# Changes to a minibinder against a rhodanese-like protein

The target is a rhodanese-like domain-containing protein from Verrucomicrobiales.

Target sequence: MKPIYAAILLLPLPLLADAGNPAIDYPGFVKMTVDVGQLRAERRVSESEFLRMAAEPGTVILDTRSKNKFDKLHAKGAIHLNFSDFSQDALAKLIPDRETRILIYCNNNFDGEPRLLARKSGPVALNIPTFINLHAYGYANVYELKPLLDIRTTKIPFAGSSVK

Starting binder sequence: QKSMKKYVLQHFAMLQYLQYYRRQNGSAADDIDDEFEDVQNPEDLERFIRRMGRRGVLDEDDFLNL

The two are predicted to dock like this:
């Protein structure tokens, strides 16, 4: 009955192990998160780059926010998978090709819609776990919208039930 | 009142729990995920945890004593 506090760190990757017990690999976890963070520096895209990439065939925009917020307001053309639904099987069903270019965004990319795009504090911005987990599941062709944009002036089009 | 470090750790723990909860409950988790998305600060998170405890979604003592 009690919840398992298993961290998102339960990735099954065999890395260089802790010298005392190879079944517990804290150094491997640290290395993976640093490596992904360094890669992320090269994978942040401007508004215009995001738009150009989104228009290319075979590129998907992935929204990992709640279903209810997605249904009401999302980047036009985005596909949806709750972050809480991330699993190898769910991702493979939604995005079968591990080489697919995936564009991600989160609440912290848009200002001016506090009900449907509520700002999170920086260390818990949803793009962070989304980027890390996509890589952990083998989706390495991931790009993240970089700026904080005013939703009223952004060139990124929106869809959903809240849009006229 | 709460340090940013404690809040970040609690938020991370809740993310992990909500993945577990969805595996057990499927789309019934949609409303809970939506309510969690509205959490912006330590006070919001505490209210969310207490509300989920009252609804039987989680044991609030597992989270409020982190």
């Amino acid at each position: 009955m009690k919840p398992i506090y298993a961290a998102i760190l339960l990735l099954p990757l065999p890395l260089l192990a802790d010298a005392g017990n190879p079944a517990i690999d804290y150094p491997g976890f640290v290395k993976m998160t640093v490596d992904v963070g360094q890669l992320r520096a090269e994978r942040r895209v401007s508004e215009s780059e995001f738009l150009r990439m989104a228009a290319e065939p075979g590129t998907v925009i992935l929204d990992t926010r709640s279903k209810n917020k997605f249904d009401k307001l999302h980047a036009k053309g985005a596909i949806h998978l709750n972050f809480s639904d991330f699993s190898q099987d769910a991702l493979a069903k939604l995005i079968p090709d591990r080489e697919t270019r995936i564009l991600i965004y989160c609440n912290n990319n848009f200002d001016g819609e506090p009900r449907l795009l509520a700002r999170k504090s920086g260390p818990v911005a949803l793009n962070i776990p989304t980027f890390i987990n996509l890589h952990a599941y083998g989706y390495a062709n991931v790009y993240e919208l970089k700026p904080l944009l005013d939703i009223r002036t952004t060139k990124i089009p929106f869809a959903g039930s809240s849009v006229k | 009142q709460k340090s940013m470090k404690k809040y970040v750790l609690q938020h991370f723990a809740m993310l992990q729990y909500l993945q577990y909860y969805r595996r057990q409950n499927g789309s019934a988790a949609d409303d809970i995920d939506d309510e969690f998305e509205d959490v912006q600060n330590p006070e919001d998170l505490e209210r969310f945890i207490r509300r989920m405890g009252r609804r039987g979604v989680l044991d609030e003592d597992d989270f409020l004593n982190l």

All structures and effects described here come from computation, and none has been measured by experiment.

## Leu15Ala and Asp33Asn

In the starting binder, the first parent sequence, Leu15 in helix 1 rests against target Phe83, and Asp33 in helix 2 hydrogen-bonds to target Ser84. Is Leu15Ala with Asp33Asn a predicted gain, a loss, or neutral for binding?

A large loss. The variant cannot be placed reliably on the target, so its contacts are unknown. Less hydrophobic surface or the missing negative charge could be responsible.

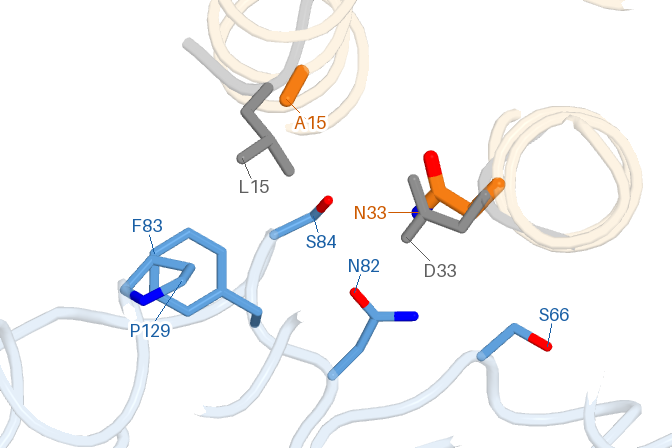
Asp33Asn and Leu15Ala near target Phe83 and Ser84, with old side chains in gray, new ones in orange and target residues in blue. Each close-up shows one of several predicted models, with close polar atoms joined by dashes; the text follows the consensus of the predictions, so the two can differ.

## Met4Glu, Leu15Met, Ile32Val and Glu37Asp

Binder Met4 grazes target Ser121, Leu15 meets target Phe83, and Ile32 has no steady partner. Binder Glu37 forms a salt bridge with target Arg65 and also contacts Ser66, Lys69, Asn107 and Lys120. Do these changes do anything to binding?

Yes, they are predicted to strengthen it, and the variant becomes the parent sequence. Met15 reaches target Pro129 as well as Phe83. The shorter Asp37 gives up target Arg65 and Ser66, pairs with Lys69, and keeps the bonds to Asn107 and Lys120. Glu4 only brushes target Pro123, and Val32 stays unengaged. Positions 15 and 37 are plausible contributors, though neither is isolated.

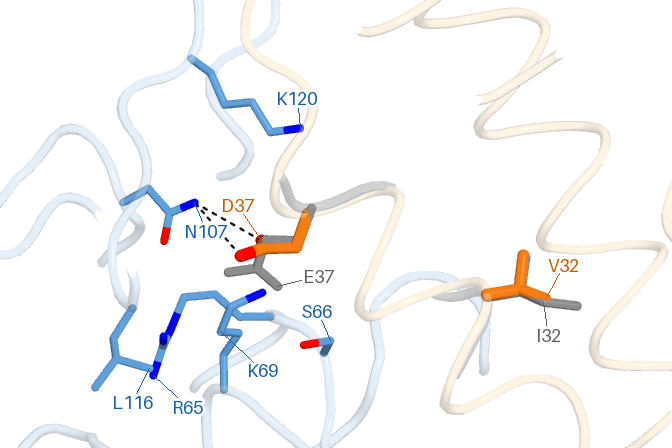
Glu37Asp and Ile32Val, with target Arg65, Ser66, Lys69, Asn107 and Lys120.

## Lys5Glu and Glu60Pro

Neither binder Lys5, in helix 1, nor Glu60, in a loop, touches the target consistently. If we make Lys5Glu and Glu60Pro, do we lose affinity?

No, predicted affinity rises, and both changes join the parent sequence. The new residues have no steady partners either, although binder Arg22 gains contact with target Asn82. The contacts explain little here, and the effect may be indirect, through overall charge or loop stiffness.

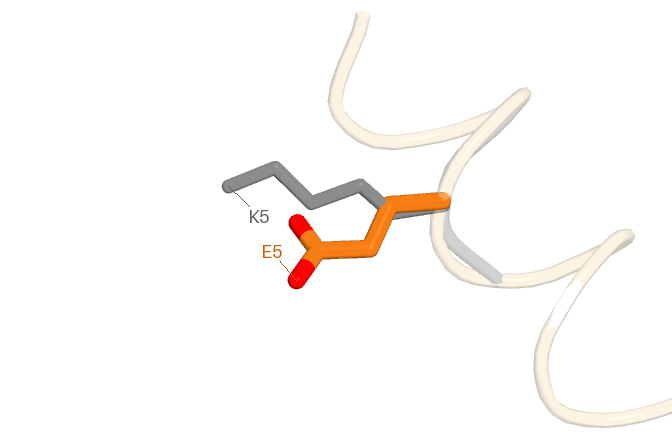
Lys5Glu, with no target residue close enough to draw.

## Asp34Thr, Phe36Ala, Asp38Glu and Gln40Leu

Binder Asp34 and Asp38 form salt bridges with target Lys69. The backbone of Phe36 bonds to target Lys120, and Gln40, in the loop after helix 2, bonds to the backbone of target Arg119. What is the predicted effect of these changes on binding?

Negative, and strongly so. No dependable bound structure emerges. Stripping charge and hydrogen-bonding groups beside a basic patch is a possible cause, but no single change can be blamed.

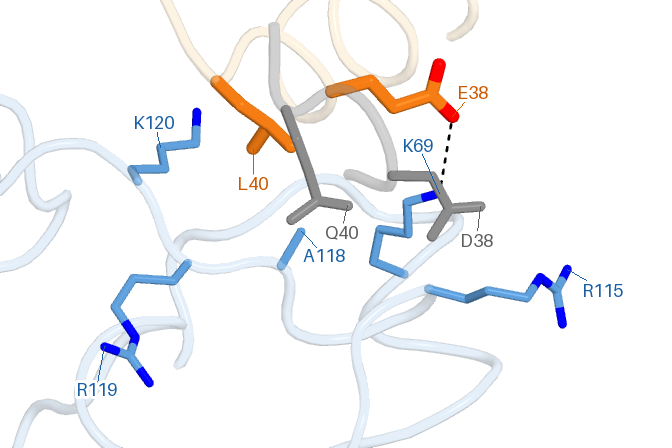
Gln40Leu and Asp38Glu, with target Lys69, Ala118, Arg119 and Lys120.

## His11Tyr, Met15Ile, Asp34Ala and Phe36Glu

Binder His11 lies against target Val124, and Met15 against target Phe83 and Pro129. Asp34 engages target Ser66, Asn68 and Lys69, while the Phe36 backbone bonds to target Lys120. Does this variant count as a gain, a loss, or neutral?

A large predicted loss of binding. Its position on the target is too uncertain to read contacts from. As in the previous trial, Asp34 and Phe36 are both replaced, suggesting that one or both matter.

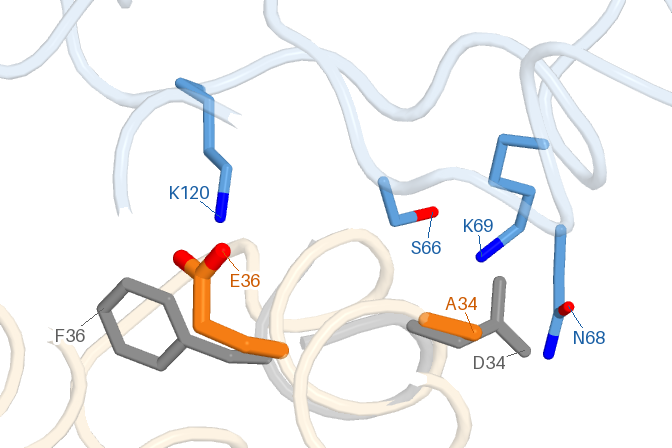
Asp34Ala and Phe36Glu, overlaid on the parent's pose, with target Ser66, Asn68, Lys69 and Lys120.

## Phe12Tyr

In the parent sequence, Phe12 of helix 1 sits against target Pro123, Val124 and Pro129. Does Phe12Tyr do anything to binding at all?

Yes, it strengthens predicted binding and is carried forward. Tyr12 keeps those contacts and adds a hydrogen bond to the backbone of target Pro123. The added hydroxyl probably anchors a ring that already fits this hydrophobic patch.

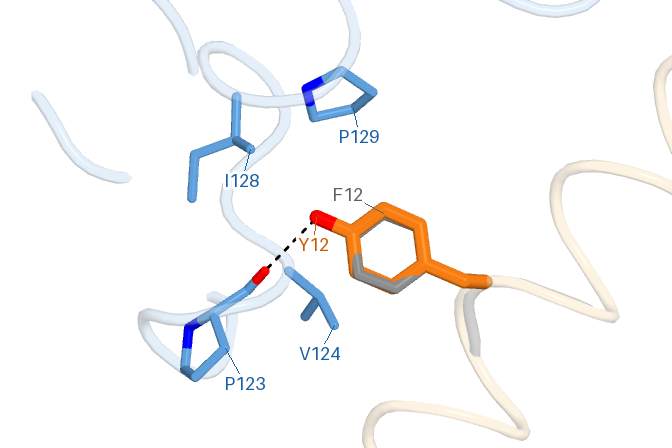
Phe12Tyr, with target Pro123, Val124, Ile128 and Pro129.

## Leu9Ala and Arg22Lys

In helix 1, binder Leu9 has no lasting target contact, while Arg22 touches target Asn82, hydrogen-bonds to Ser84 and forms a salt bridge with Asp85. If we make Leu9Ala and Arg22Lys, do we lose affinity?

Yes, predicted affinity falls. Lys22 keeps target Ser84 and Asp85 but loses Asn82, and binder Asp30 leaves target Lys67 and sits near the like-charged Asp85. Arginine's broad tip may organize this region better, though Leu9Ala could also contribute.

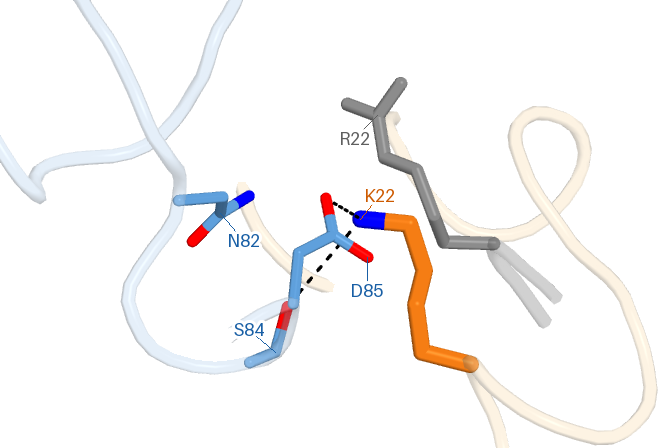
Arg22Lys, with target Asn82, Ser84 and Asp85.

## Leu18Ala and Asp33Tyr

Binder Leu18 in helix 1 only skims target Ser84, to which binder Asp33 hydrogen-bonds. Is the binder improved by Leu18Ala and Asp33Tyr?

It appears not; predicted binding worsens greatly. Ala18 stays peripheral. Tyr33 bonds to the backbone of target Thr64 and spreads over Arg65, Ser66 and Asn82 through Ser84, but neither it nor binder Arg22 hydrogen-bonds to target Ser84. The bulky ring likely disrupts a polar network worth more than the added surface.

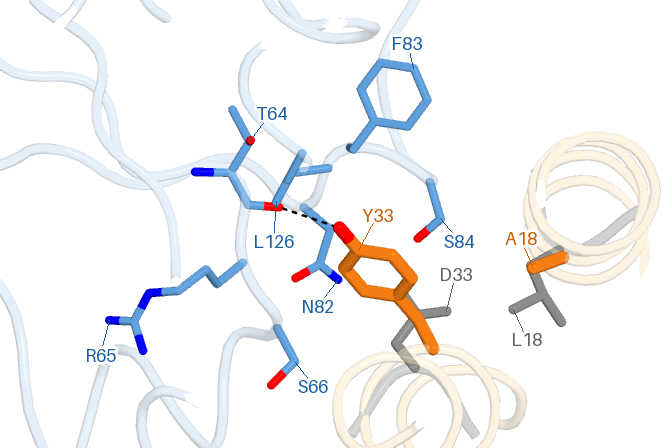
Asp33Tyr and Leu18Ala, with target Thr64 through Ser66 and Asn82 through Ser84.

## Tyr7His, Val8Met, Asp33Asn and Phe36Leu

Binder Tyr7 grazes target Ser121, and Val8 nestles against target Pro123 and Val124. Asp33 bonds to target Ser84, and the Phe36 backbone to target Lys120. How are these changes expected to affect binding?

Negatively, by a wide margin. The variant has no trustworthy placement, so contacts cannot explain the result. Asp33Asn and replacement of Phe36 both appear in earlier losses, which makes them suspects.

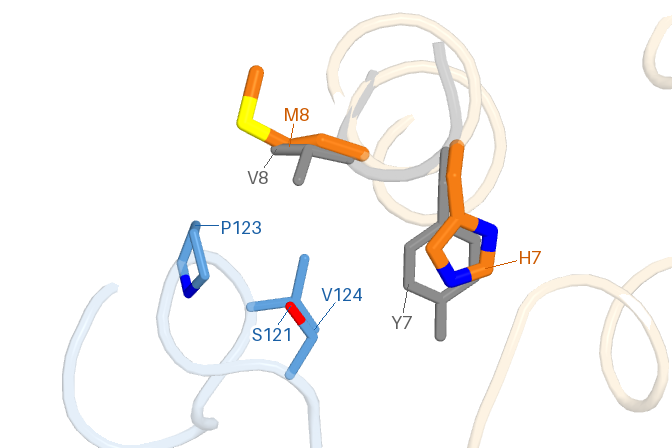
Val8Met and Tyr7His, overlaid on the parent's pose, with target Ser121, Pro123 and Val124.

## Phe36Val

Binder Phe36, in helix 2, contacts target Lys120 only through a backbone hydrogen bond. Is Phe36Val a gain, a loss, or neutral?

A large loss in predicted binding. Val36 keeps the bond, yet binder Asp30 loses target Lys67, Asp37 loses its salt bridge to target Lys69, and Gln40 no longer lies against target Arg119. Binder Asp34 gains a bond to target Asn68. The ring may support the binder's own shape, which valine, smaller and less suited to helices, might not maintain.

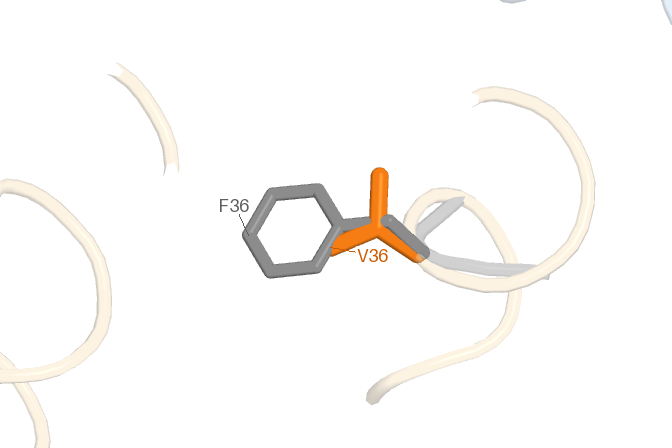
Phe36Val, with no target residue near enough to draw.

## Tyr12Trp

Binder Tyr12 covers target Pro123, Val124 and Pro129 and bonds to the Pro123 backbone. Does Tyr12Trp make any difference to binding?

Yes, it is predicted to weaken it. Trp12 retains only target Pro129. The larger ring lacks the hydroxyl and probably cannot settle into the same space.

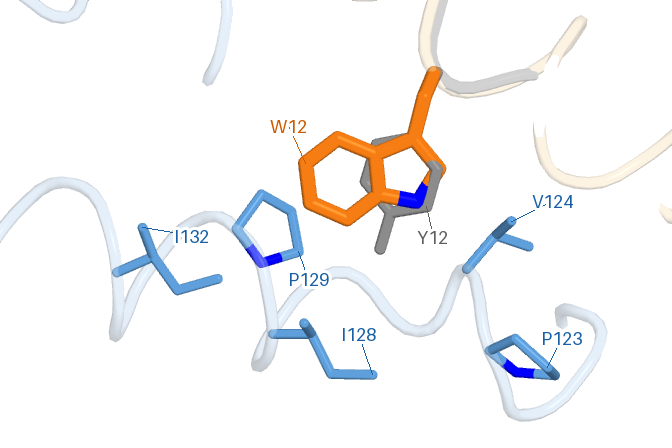
Tyr12Trp, with target Pro123, Val124, Ile128, Pro129 and Ile132.

## Arg22Lys and Asp38Thr

Binder Arg22 engages target Asn82, Ser84 and Asp85, and binder Asp38 pairs with target Lys69. Do Arg22Lys and Asp38Thr cost us affinity?

Yes, computed affinity drops. Lys22 again loses target Asn82, with binder Asp30 close to target Asp85. Thr38 makes only glancing contacts, and binder Asp37 also loses its salt bridge to target Lys69. Poorer charge pairing at either site could account for the result.

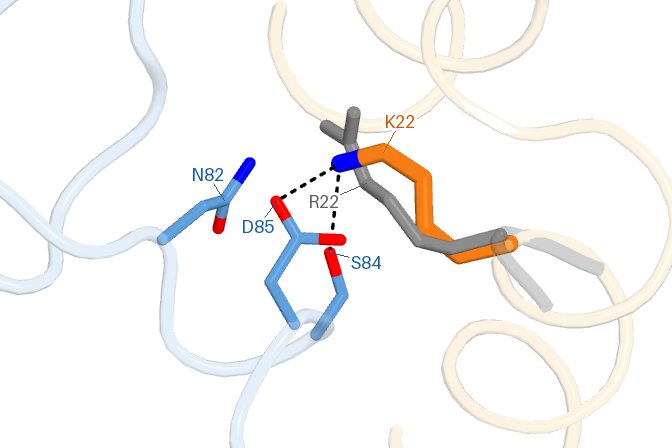
Arg22Lys beside target Asn82, Ser84 and Asp85.

## Gln19Tyr

Binder Gln19, in helix 1, bonds to the backbone of target Phe83 and leans on Ser84. Is the binder improved by Gln19Tyr?

It appears not; modelled binding worsens. Tyr19 still touches target Ser84 but bonds to the backbone of Phe86 instead. Glutamine's slimmer, flexible amide seems better matched to this stretch of backbone.

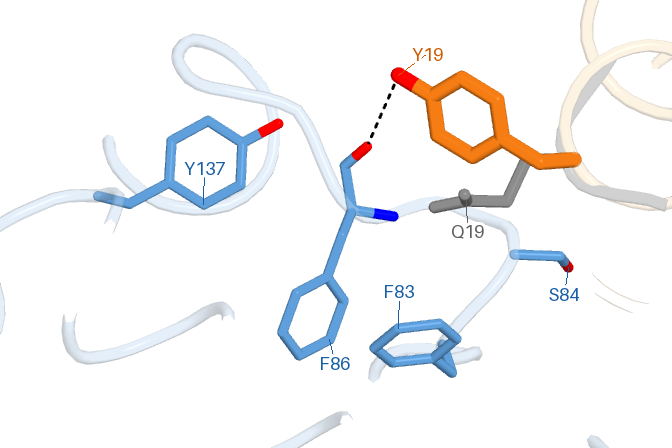
Gln19Tyr, with target Phe83, Ser84, Phe86 and Tyr137.

## Gln19Pro

The parent sequence still has Gln19 against target Phe83 and Ser84. What is the predicted effect of Gln19Pro on binding?

Negative. Pro19 touches target Ser84 but cannot donate a hydrogen bond to Phe83. Among other shifts, binder Asp37 loses its backbone bond to target Lys120. Both replacements of Gln19 forfeit the Phe83 bond, a likely shared cause, and proline may also distort the helix.

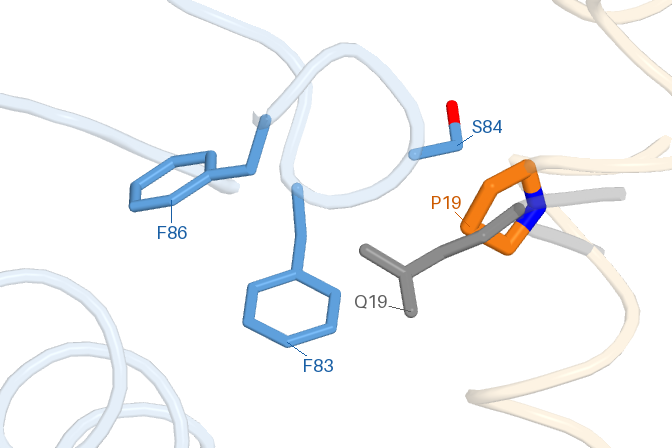
Gln19Pro, with target Phe83, Ser84 and Phe86.

## Met15Val

Binder Met15 spans target Phe83 and Pro129. Should Met15Val be called a gain, a loss, or neutral?

A large predicted loss of binding. Val15 reaches only target Phe83, and binder Tyr12 no longer rests against target Pro123. A short, branched side chain probably leaves this hydrophobic patch underfilled.

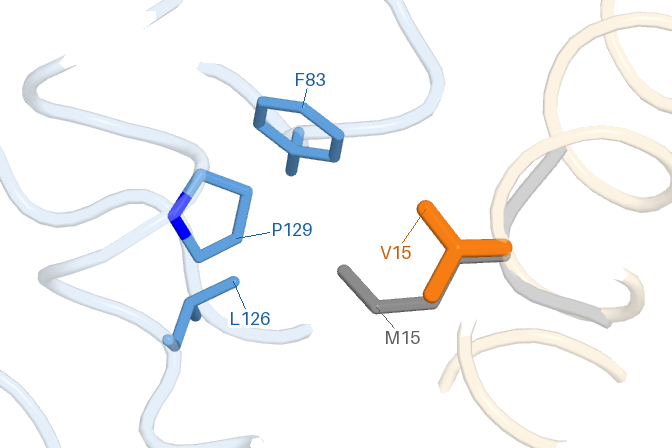
Met15Val, with target Phe83, Leu126 and Pro129.

## His11Glu, Asp30Trp, Asp34Glu and Gln40Trp

Binder His11 touches target Val124, and Asp30 target Lys67. Asp34 engages target Ser66, Asn68 and Lys69, and Gln40 lies along target Ala118 and Arg119. Do these changes affect binding at all?

Yes, they weaken it sharply in the prediction. No reliable complex is found, leaving the cause open. Bulky tryptophans at polar sites, or a charge beside target Val124, could each fit poorly.

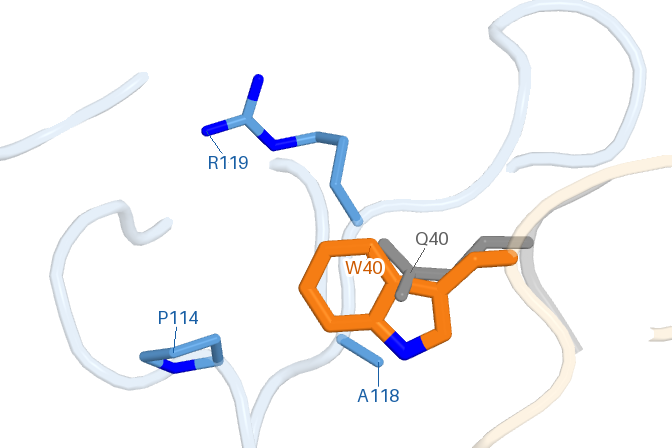
Gln40Trp, overlaid on the parent's pose, with target Pro114, Ala118 and Arg119.

## Arg23Lys

Binder Arg23, in helix 1, hydrogen-bonds to the backbone of target Phe86. If we make Arg23Lys, do we lose affinity?

No, predicted affinity is about the same, and the parent sequence keeps Arg23. Lys23 has no steady target contact, which suggests that the lost bond contributes little.

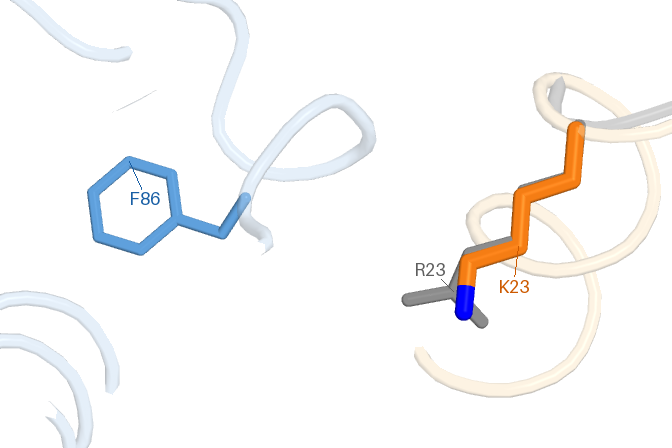
Arg23Lys, with target Phe86.

## Asp33Gln

Binder Asp33 hydrogen-bonds to target Ser84. Does Asp33Gln improve the binder?

It appears not; predicted binding is far worse. Gln33 keeps that bond and also touches target Ser66. However, binder Arg22 loses target Asn82 and its bond to Ser84, and binder Asp30 loses target Lys67. The same losses accompany Asp33Tyr, so a short, charged side chain here probably keeps its neighbors in place.

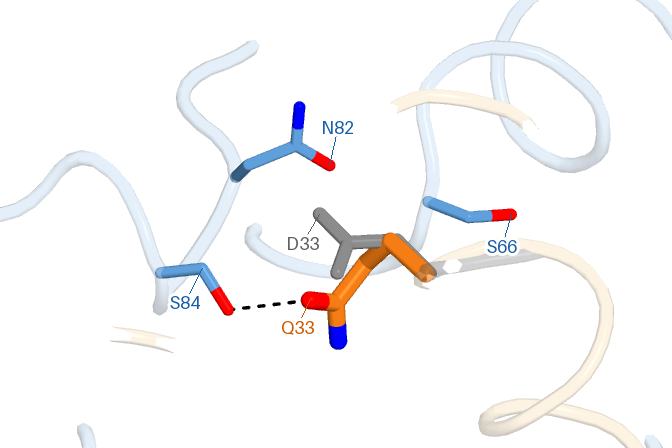
Asp33Gln, with target Ser66, Asn82 and Ser84.

## His11Tyr, Tyr12Met, Met15Leu and Arg22Lys

Binder His11, Tyr12 and Met15 together cover target Phe83, Pro123, Val124 and Pro129, while binder Arg22 engages target Asn82, Ser84 and Asp85. What is the predicted effect of these changes on binding?

Negative, and heavily so. Tyr11 adds a bond to target Lys120, and Leu15 keeps target Phe83 and Pro129. Met12, however, retains only target Val124, and Lys22 loses target Asn82 and the Ser84 bond. Earlier trials make positions 12 and 22 the likelier causes, though neither is isolated here.

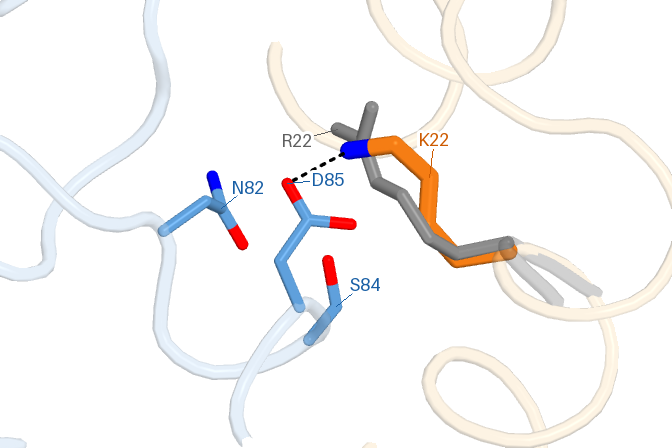
Arg22Lys near target Asn82, Ser84 and Asp85.

## Which design comes out best?

The Phe12Tyr variant does, and it is predicted to bind far better than the start. It also carries Met4Glu, Lys5Glu, Leu15Met, Ile32Val, Glu37Asp and Glu60Pro.

Final binder sequence: QKSEEKYVLQHYAMMQYLQYYRRQNGSAADDVDDEFDDVQNPEDLERFIRRMGRRGVLDPDDFLNL

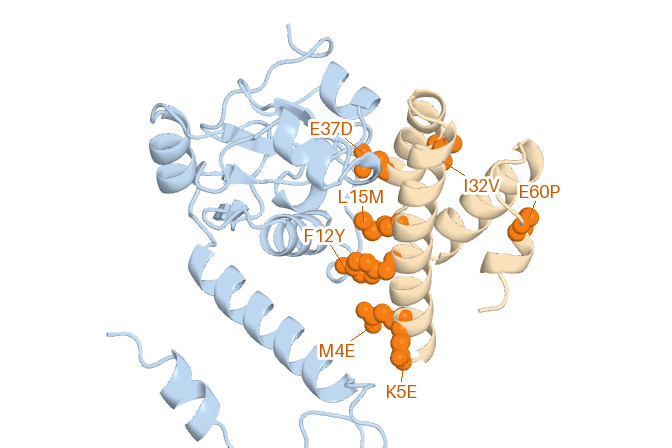
The whole final complex, with the target in pale blue, the binder in pale orange and side chains that differ from the start as orange spheres.

## What does this target want from a binder?

The predictions favor a helix 1 that covers target Phe83, Pro123, Val124 and Pro129. Alongside binder Val8 and His11, that means tyrosine at 12, for its ring and hydroxyl, and a long hydrophobic side chain such as methionine at 15.

Around target Ser84, they favor a polar network of binder Gln19, Arg22 and Asp33. Toward target Lys69, they favor aspartates at 34, 37 and 38, with Gln40 beside target Arg119, although these positions change only in combination. Binder Phe36 is worth keeping even though only its backbone contacts the target.

The predictions discourage valine at 15 or 36, tryptophan at 12, tyrosine or proline at 19, neutral or larger residues at 33, and probably lysine at 22. Added contact is no guarantee of improvement when neighboring residues lose their partners.